# A nanobody against a DUF4258 domain-containing protein

The nanobody covers a patch of loops, strands and helix on a DUF4258 domain-containing protein from Micromonosporaceae. This surface mixes nonpolar side chains, including a tryptophan, a proline and isoleucines, with polar and charged ones.

Target: MARRSVWVAVLNISWRTAEKISHRHQLTADEVRDAVVCVAGLTYAWDVDVERGERAIVQVHLRGRPALVVLYPTDDPIGDIWNLGSAYFTDT

Starting nanobody: EVQLVESGGGLVQPGRSLTLSCAASGFSASDSFNGWYRQAPGKQRELVAAISDKPTYIADSVKGRFTISRDNAKNSIYLQMNSLRPEDTALYYCAARDVPLSKLYWGQGTQVTVSS

Co-folded model of the target and the binder:
């Protein structure tokens, strides 16, 4: 298998990312963490960003609305610690 | 075939210490990510501490109080919990991810209750 399953034990969210998702998408860091951290059976696809490399795009529901959560791996040995890239609603 | 067995939980007074043990069988702990998680009633499960060759994570809420270690000869992982507080009350789980198979294994958990 070329790619591992996505398990998010820890989600790092920088101040800038938290401000971005709050300002642009009205999402809090806490609700994003609640949707992905220690959640079994996440639905995701692997993707490659031209500048930042490999990432996982996770499908969730936030406040009952469909949303995407963008995760970048860290250099931890097993890949269970992730950096949040973005989160946004996908309806309309 | 893969088995994780936790032990060492119990009822203790605040300020006391406990050592949790996790014995692994059916795979080598040296080829995996090993961690202790906890879940308090009504709360989401959280990673408390993790180790590979060396400790690689410790949660902010337990820094300076909890230490994780591994004994490869016994295929076992330990969580030393010092200066216990009532908010540390939770069901504690040992977990391991087999890196080659990308599969996550869980023990059944051991209860830690910190009560004055």
């Amino acid at each position: 298998m070329a790619r591992r399953s996505v398990w998010v034990a820890v989600l790092n969210i920088s101040w800038r990312t938290a401000e971005k998702i709050s300002h642009r998408h009205q999402l809090t860091a806490d609700e994003v963490r609640d949707a992905v951290v220690c959640v079994a059976g996440l639905t995701y696809a692997w993707d490659v960003d031209v500048e930042r490399g490999e990432r996982a795009i996770v499908q969730v529901h936030l406040r009952g609305r469909p949303a995407l959560v963008v995760l970048y791996p860290t250099d931890d040995p097993i890949g269970d610690i992730w950096n949040l890239g973005s989160a946004y609603f996908t309806d309309t | 075939e893969v088995q994780l067995v936790e032990s060492g939980g119990g009822l203790v007074q605040p300020g006391r210490s406990l050592t949790l043990s996790c014995a692994a069988s059916g795979f080598s702990a040296s080829d995996s990510f090993n961690g202790w998680y906890r879940q308090a009633p009504g709360k989401q499960r959280e990673l408390v501490a993790a180790i590979s060759d060396k400790p690689t994570y410790i949660a902010d809420s337990v820094k300076g109080r909890f230490t994780i270690s591994r004994d490869n000869a016994k295929n076992s992982i330990y969580l030393q919990m010092n200066s216990l507080r009532p908010e540390d009350t939770a069901l504690y789980y040992c977990a391991a991810r087999d890196v080659p198979l990308s599969k996550l294994y869980w023990g059944q958990g051991t209860q830690v209750t910190v009560s004055s």

All structures and binding outcomes here are computed predictions, not measurements. Numbering runs sequentially along each chain, without an antibody scheme. Edits are made in the binder, whose variable loops are CDR1, CDR2 and CDR3. Each mutant is compared with its parent, the best design so far.

## R97G

Arg97 in CDR3 forms a salt bridge with target Asp80, hydrogen-bonds to Ser5 and rests against Ile78. Glycine here is expected to reduce affinity greatly. No reliable binding pose emerges, probably because both charge pairing and packing are lost.

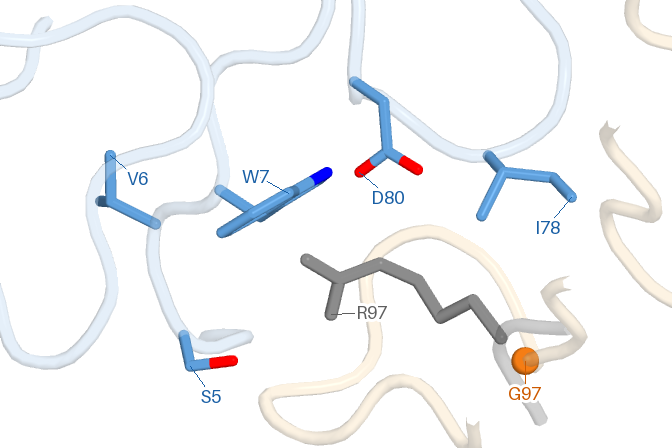
R97G overlaid on the parent's pose near target Ser5, Ile78 and Asp80, with the old side chain gray, the new residue orange and target residues blue. Dashes in these pictures mark polar contacts in a single prediction; only those that persist from model to model count as bonds in the text.

## R97I

Isoleucine replaces the same arginine, the partner of target Asp80. This mutant is far inferior by the score and cannot be placed with confidence. Nonpolar bulk apparently does not substitute for arginine's reach and charge.

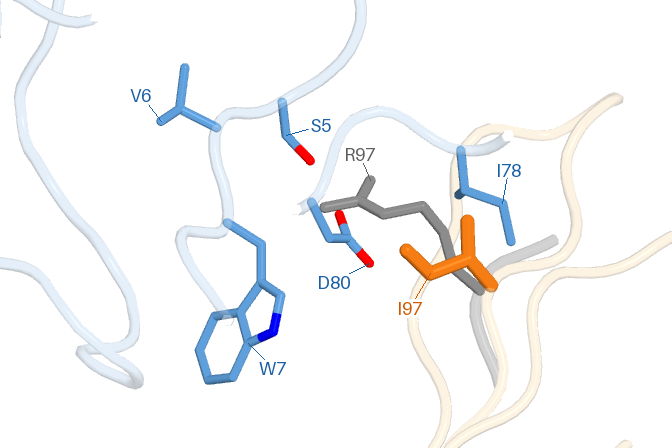
R97I overlaid on the parent's pose near target Ser5, Ile78 and Asp80.

## F33M + S102Y

Phe33 in CDR1 touches target Ile78, while the backbone of Ser102 in CDR3 hydrogen-bonds to target Ser5. With methionine and tyrosine, the mutant is expected to be a much weaker binder. Its pose is uncertain, and either edit could be responsible.

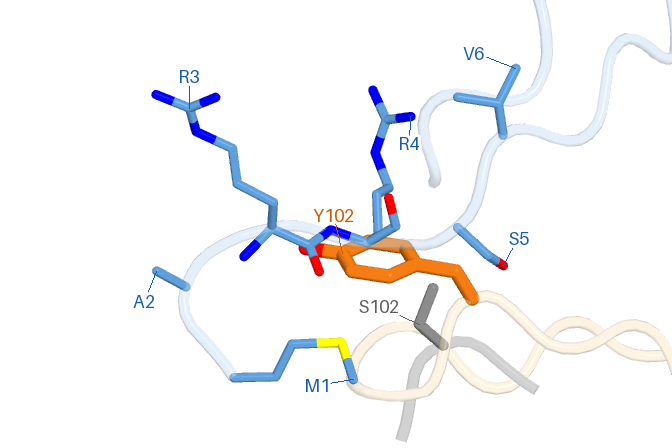
S102Y overlaid on the parent's pose beside target Met1 through Val6.

## N34M

Asn34 in CDR1 has no steady target contact. Methionine in its place is far inferior by the score. The binder has no dependable pose, and the contacts do not explain why.

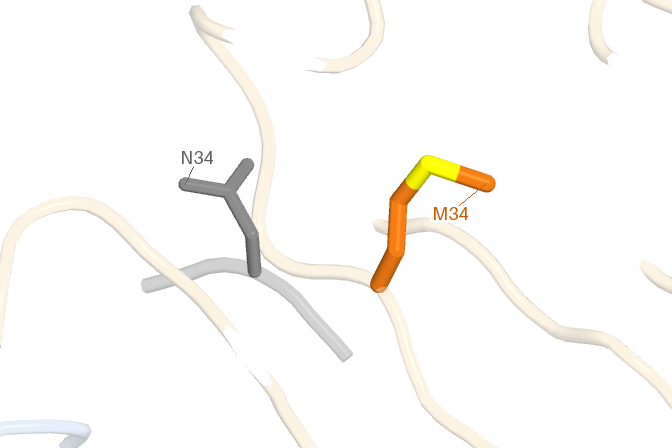
N34M, with no target residue close enough to draw.

## T56A + S102P

Alanine replaces CDR2's Thr56, which lies against target Pro77, and proline replaces Ser102, bonded to target Ser5. The pair is expected to reduce affinity. Pro102 keeps the backbone hydrogen bond, but Ala56 loses its contact. Lost packing or a stiffened CDR3 could be the cause.

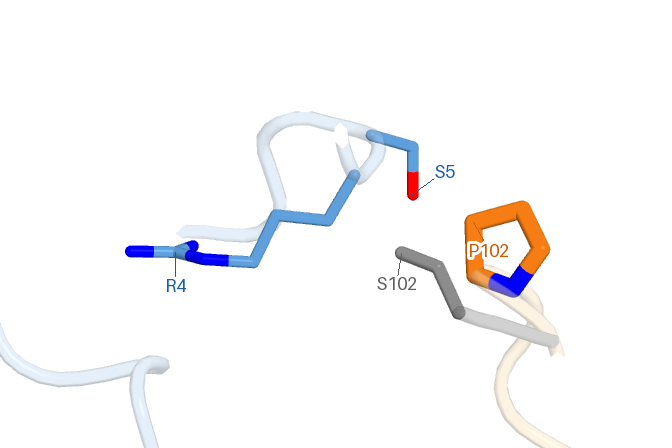
S102P beside target Arg4 and Ser5.

## S102N + L104F

Ser102, beside target Ser5, becomes asparagine, and CDR3's Leu104, against target Trp7, becomes phenylalanine. A much weaker binder is expected. Asn102 still hydrogen-bonds to Ser5 and Phe104 still meets Trp7, so the contacts leave the loss unexplained.

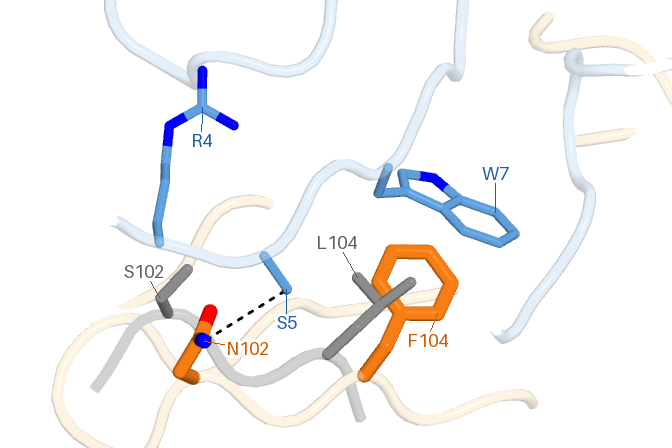
S102N + L104F with target Arg4, Ser5 and Trp7.

## N34L

Leucine replaces Asn34, which lacks a regular partner on the target. The mutant is about level with the parent by the score, and the parent stays. Leu34 makes no steady contact either. Since leucine is tolerated, lost polarity alone is unlikely to explain the methionine result.

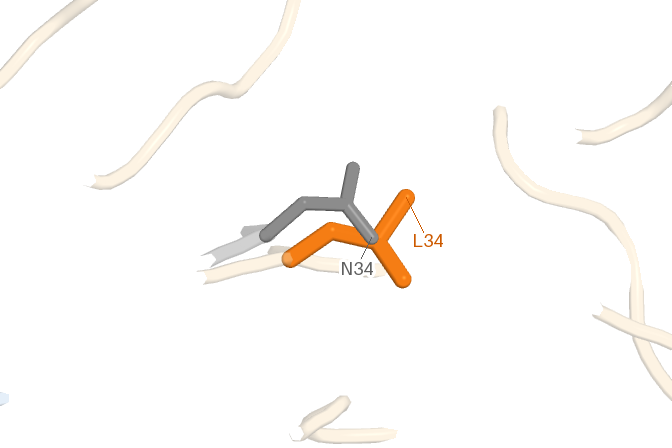
N34L, with no target residue within drawing range.

## F33K

Lysine replaces the Phe33 ring that leans on target Ile78. The edit is expected to reduce affinity. Lys33 touches Ile78 and hydrogen-bonds to its backbone, and binder Ala50 also reaches Ile78. Despite these additions, a flexible, charged chain may cover this nonpolar spot less well than a ring.

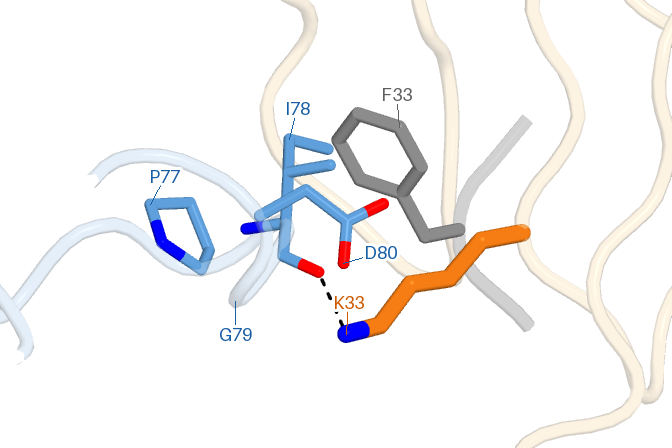
F33K beside target Pro77, Ile78 and Asp80.

## V99F + L104Y

In CDR3, Val99 contacts target Ile78 and Leu104 contacts target Trp7. Making both aromatic gives a mutant far inferior by the score. No convincing pose is found, perhaps because one or both rings crowd the interface.

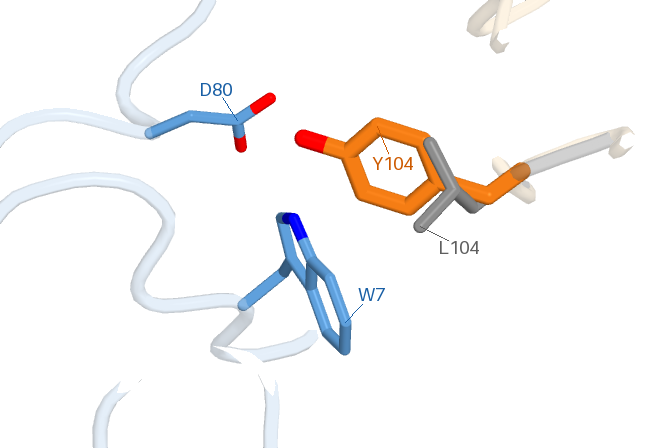
L104Y overlaid on the parent's pose near target Trp7 and Asp80.

## F33Y + Y57L

Phe33, on target Ile78, gains a hydroxyl, while CDR2's Tyr57, on target Val10 and Ile81, becomes leucine. Together they are expected to reduce affinity sharply. The binder's placement becomes uncertain. Leucine may cover those strand residues poorly, but this mutant cannot separate the edits.

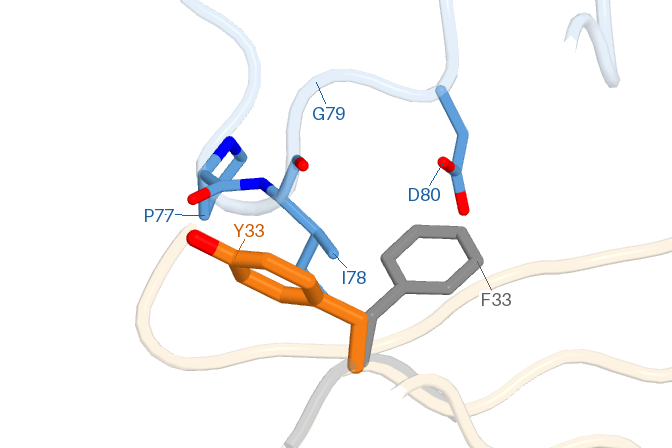
F33Y overlaid on the parent's pose near target Pro77, Ile78 and Asp80.

## S102D

Aspartate replaces Ser102, whose backbone bonds to target Ser5. The mutant is expected to be a stronger binder and becomes the parent. Asp102 hydrogen-bonds to both the backbone and side chain of Ser5 and lies against target Arg4. A carboxylate probably suits this loop, which offers hydrogen-bond donors beside a positive charge.

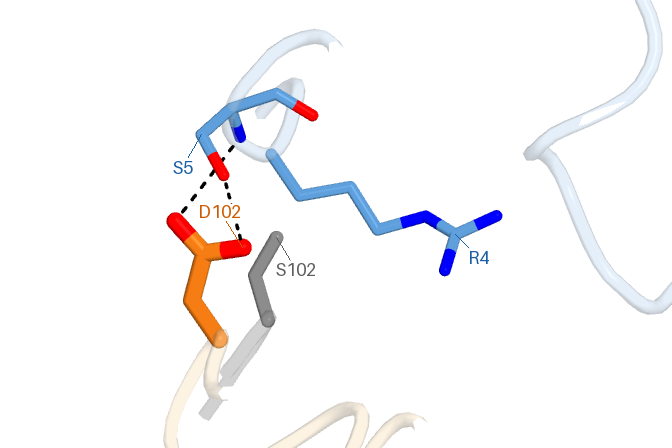
S102D beside target Arg4 and Ser5.

## P55S

Pro55 in CDR2 makes no consistent target contact. Serine here is inferior by the score. Ser55 nevertheless hydrogen-bonds to target Asp76 and touches Pro77, and binder Arg97 gains a bond to the backbone of target Ser5. Losing proline's rigidity may cost more than these contacts return.

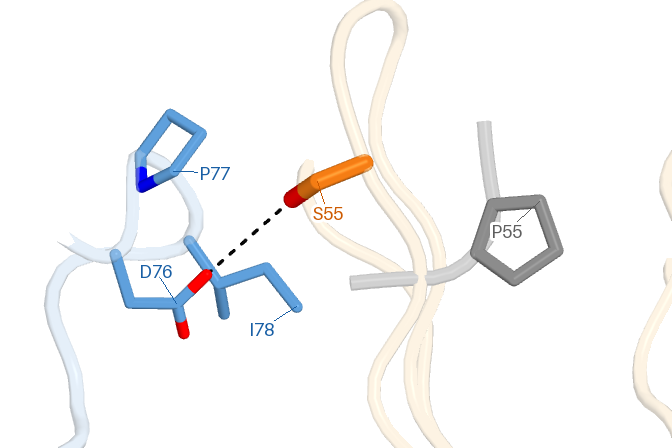
P55S near target Asp76, Pro77 and Ile78, with the parent overlaid on the mutant's pose.

## D102T

Threonine replaces Asp102, which engages target Arg4 and Ser5. This is expected to reduce affinity greatly. The mutant has no reliable pose, suggesting that a neutral, branched side chain cannot do the carboxylate's work.

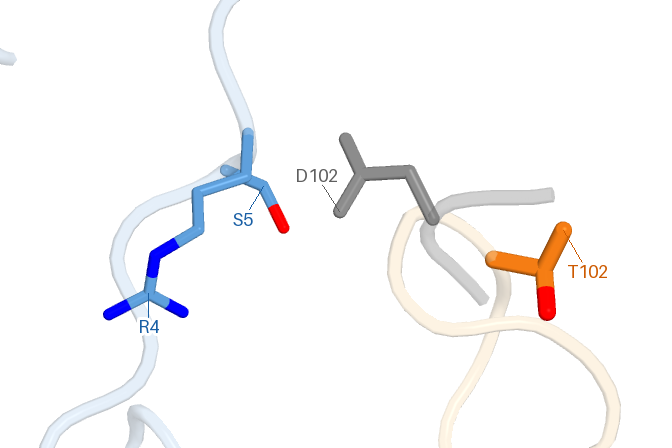
D102T beside target Arg4 and Ser5.

## D102S + L104A

Asp102, at target Arg4 and Ser5, reverts to serine, and Leu104, on target Trp7, shrinks to alanine. The result is expected to be a far weaker binder. It cannot be positioned confidently, which may reflect the lost charge, reduced cover for Trp7, or both.

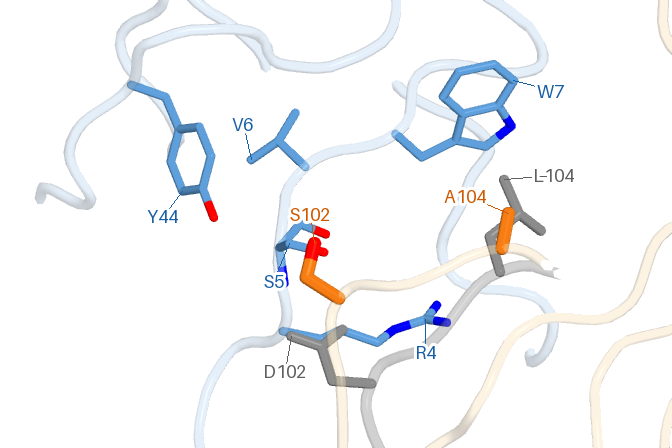
D102S + L104A overlaid on the parent's pose near target Arg4, Ser5 and Trp7.

## T56V

Thr56, against target Pro77, becomes the similarly shaped valine. Expected affinity is essentially unchanged, and the edit is not kept. Val56 touches both Pro77 and Ile78 of the target, and binder Ala50 also meets Ile78. Threonine's hydroxyl seems dispensable, and the extra packing brings no evident gain.

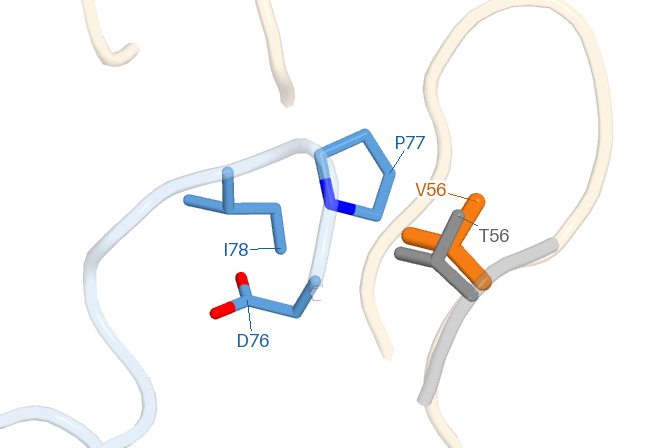
T56V beside target Asp76, Pro77 and Ile78.

## F33Y + P55S

Phe33, which in this parent touches target Pro77 and Ile78, becomes tyrosine, and Pro55, without a steady contact, becomes serine. The mutant is superior by the score, and both edits are carried forward.

Tyr33 stays on Ile78 and also contacts target Asp80, forming a hydrogen bond to it. Ser55 meets Pro77, and binder Ala50 meets Ile78. Because P55S alone is inferior on the same parent, tyrosine probably supplies the gain, keeping a ring while adding a donor for the carboxylate. Whether it needs Ser55 is untested.

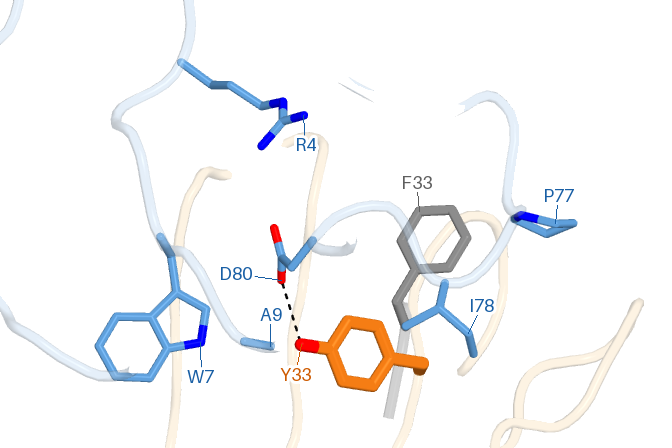
F33Y among target residues including Pro77, Ile78 and Asp80.

## D102Y

In the new parent, Asp102 lies against target Arg4 and Ser5 and retains its hydrogen bonds to Ser5. Tyrosine here is expected to make a much weaker binder. No trustworthy pose results, and a large neutral ring seems ill suited to this polar site.

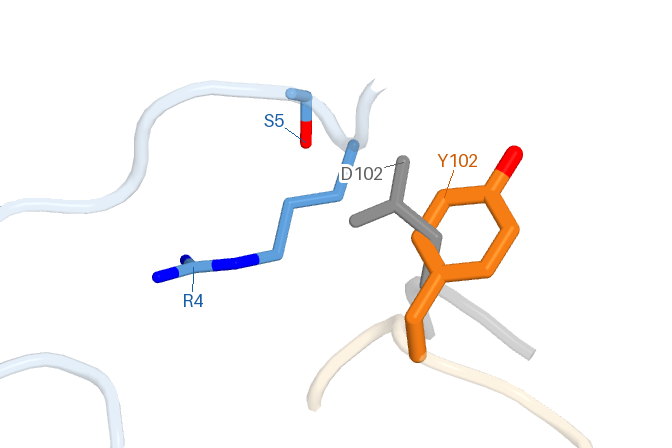
D102Y overlaid on the parent's pose near target Arg4 and Ser5.

## D102S

Asp102, the partner of target Arg4 and Ser5, returns to serine with no accompanying edit. By the score, the mutant is far inferior. Its pose is uncertain, although the starting design has one with serine here. The carboxylate appears important to this parent even with Tyr33 present.

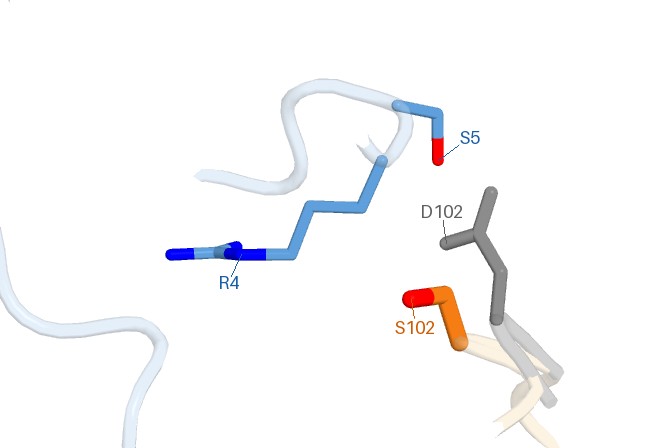
D102S overlaid on the parent's pose near target Arg4 and Ser5.

## S52K + P100D

Ser52 in CDR2, which only grazes target Pro77 and Ile78, becomes lysine, and Pro100 in CDR3, with no lasting contact, becomes aspartate. The pair is expected to reduce affinity substantially. Lys52 hydrogen-bonds to the Pro77 backbone and touches Ile78, while Asp100 finds no steady partner. These contacts do not account for the loss, though a partly buried charge or a loosened CDR3 might.

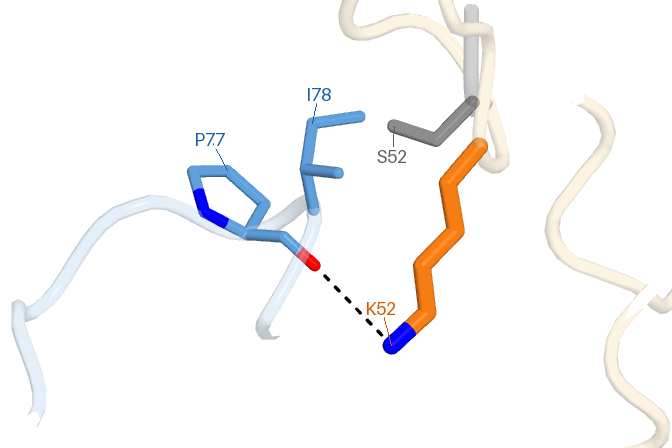
S52K beside target Pro77 and Ile78.

## The final design: F33Y + P55S + S102D

The best design carries these three edits and is far superior to the start by the score. Its interface is predicted with moderate confidence.

Final nanobody: EVQLVESGGGLVQPGRSLTLSCAASGFSASDSYNGWYRQAPGKQRELVAAISDKSTYIADSVKGRFTISRDNAKNSIYLQMNSLRPEDTALYYCAARDVPLDKLYWGQGTQVTVSS

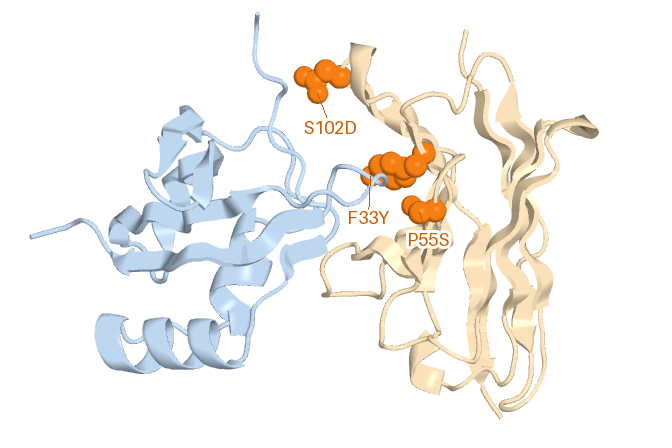
The final complex, with the target pale blue, the binder pale orange and the side chains changed by F33Y + P55S + S102D as orange spheres.

## What this target wants from a binder

The predictions favor well-placed polar groups amid nonpolar packing. Binder position 102 prefers aspartate, facing target Arg4 and Ser5. Position 97 prefers arginine, which pairs with target Asp80 despite lying near the like charge of Arg4. Position 33 prefers an aromatic ring on target Ile78, and in the company of Ser55 does best as a tyrosine that bonds to Asp80.

The modelled packing relies on binder Leu104, Trp106 and Tyr37 around target Trp7, and on binder Tyr57 over target Val10 and Ile81. Framework residues Gln44, Arg45 and Leu47 extend the interface, though no mutant tests them. At position 56, threonine and valine serve about equally against target Pro77.

The predictions disfavor removing the charges at 97 and 102, or placing lysine at 33 or methionine at 34. Changes to Leu104 and Tyr57 also fare badly, though they occur only in paired edits. Added contacts alone are a poor guide, since several mutants gain them with no rise in expected affinity.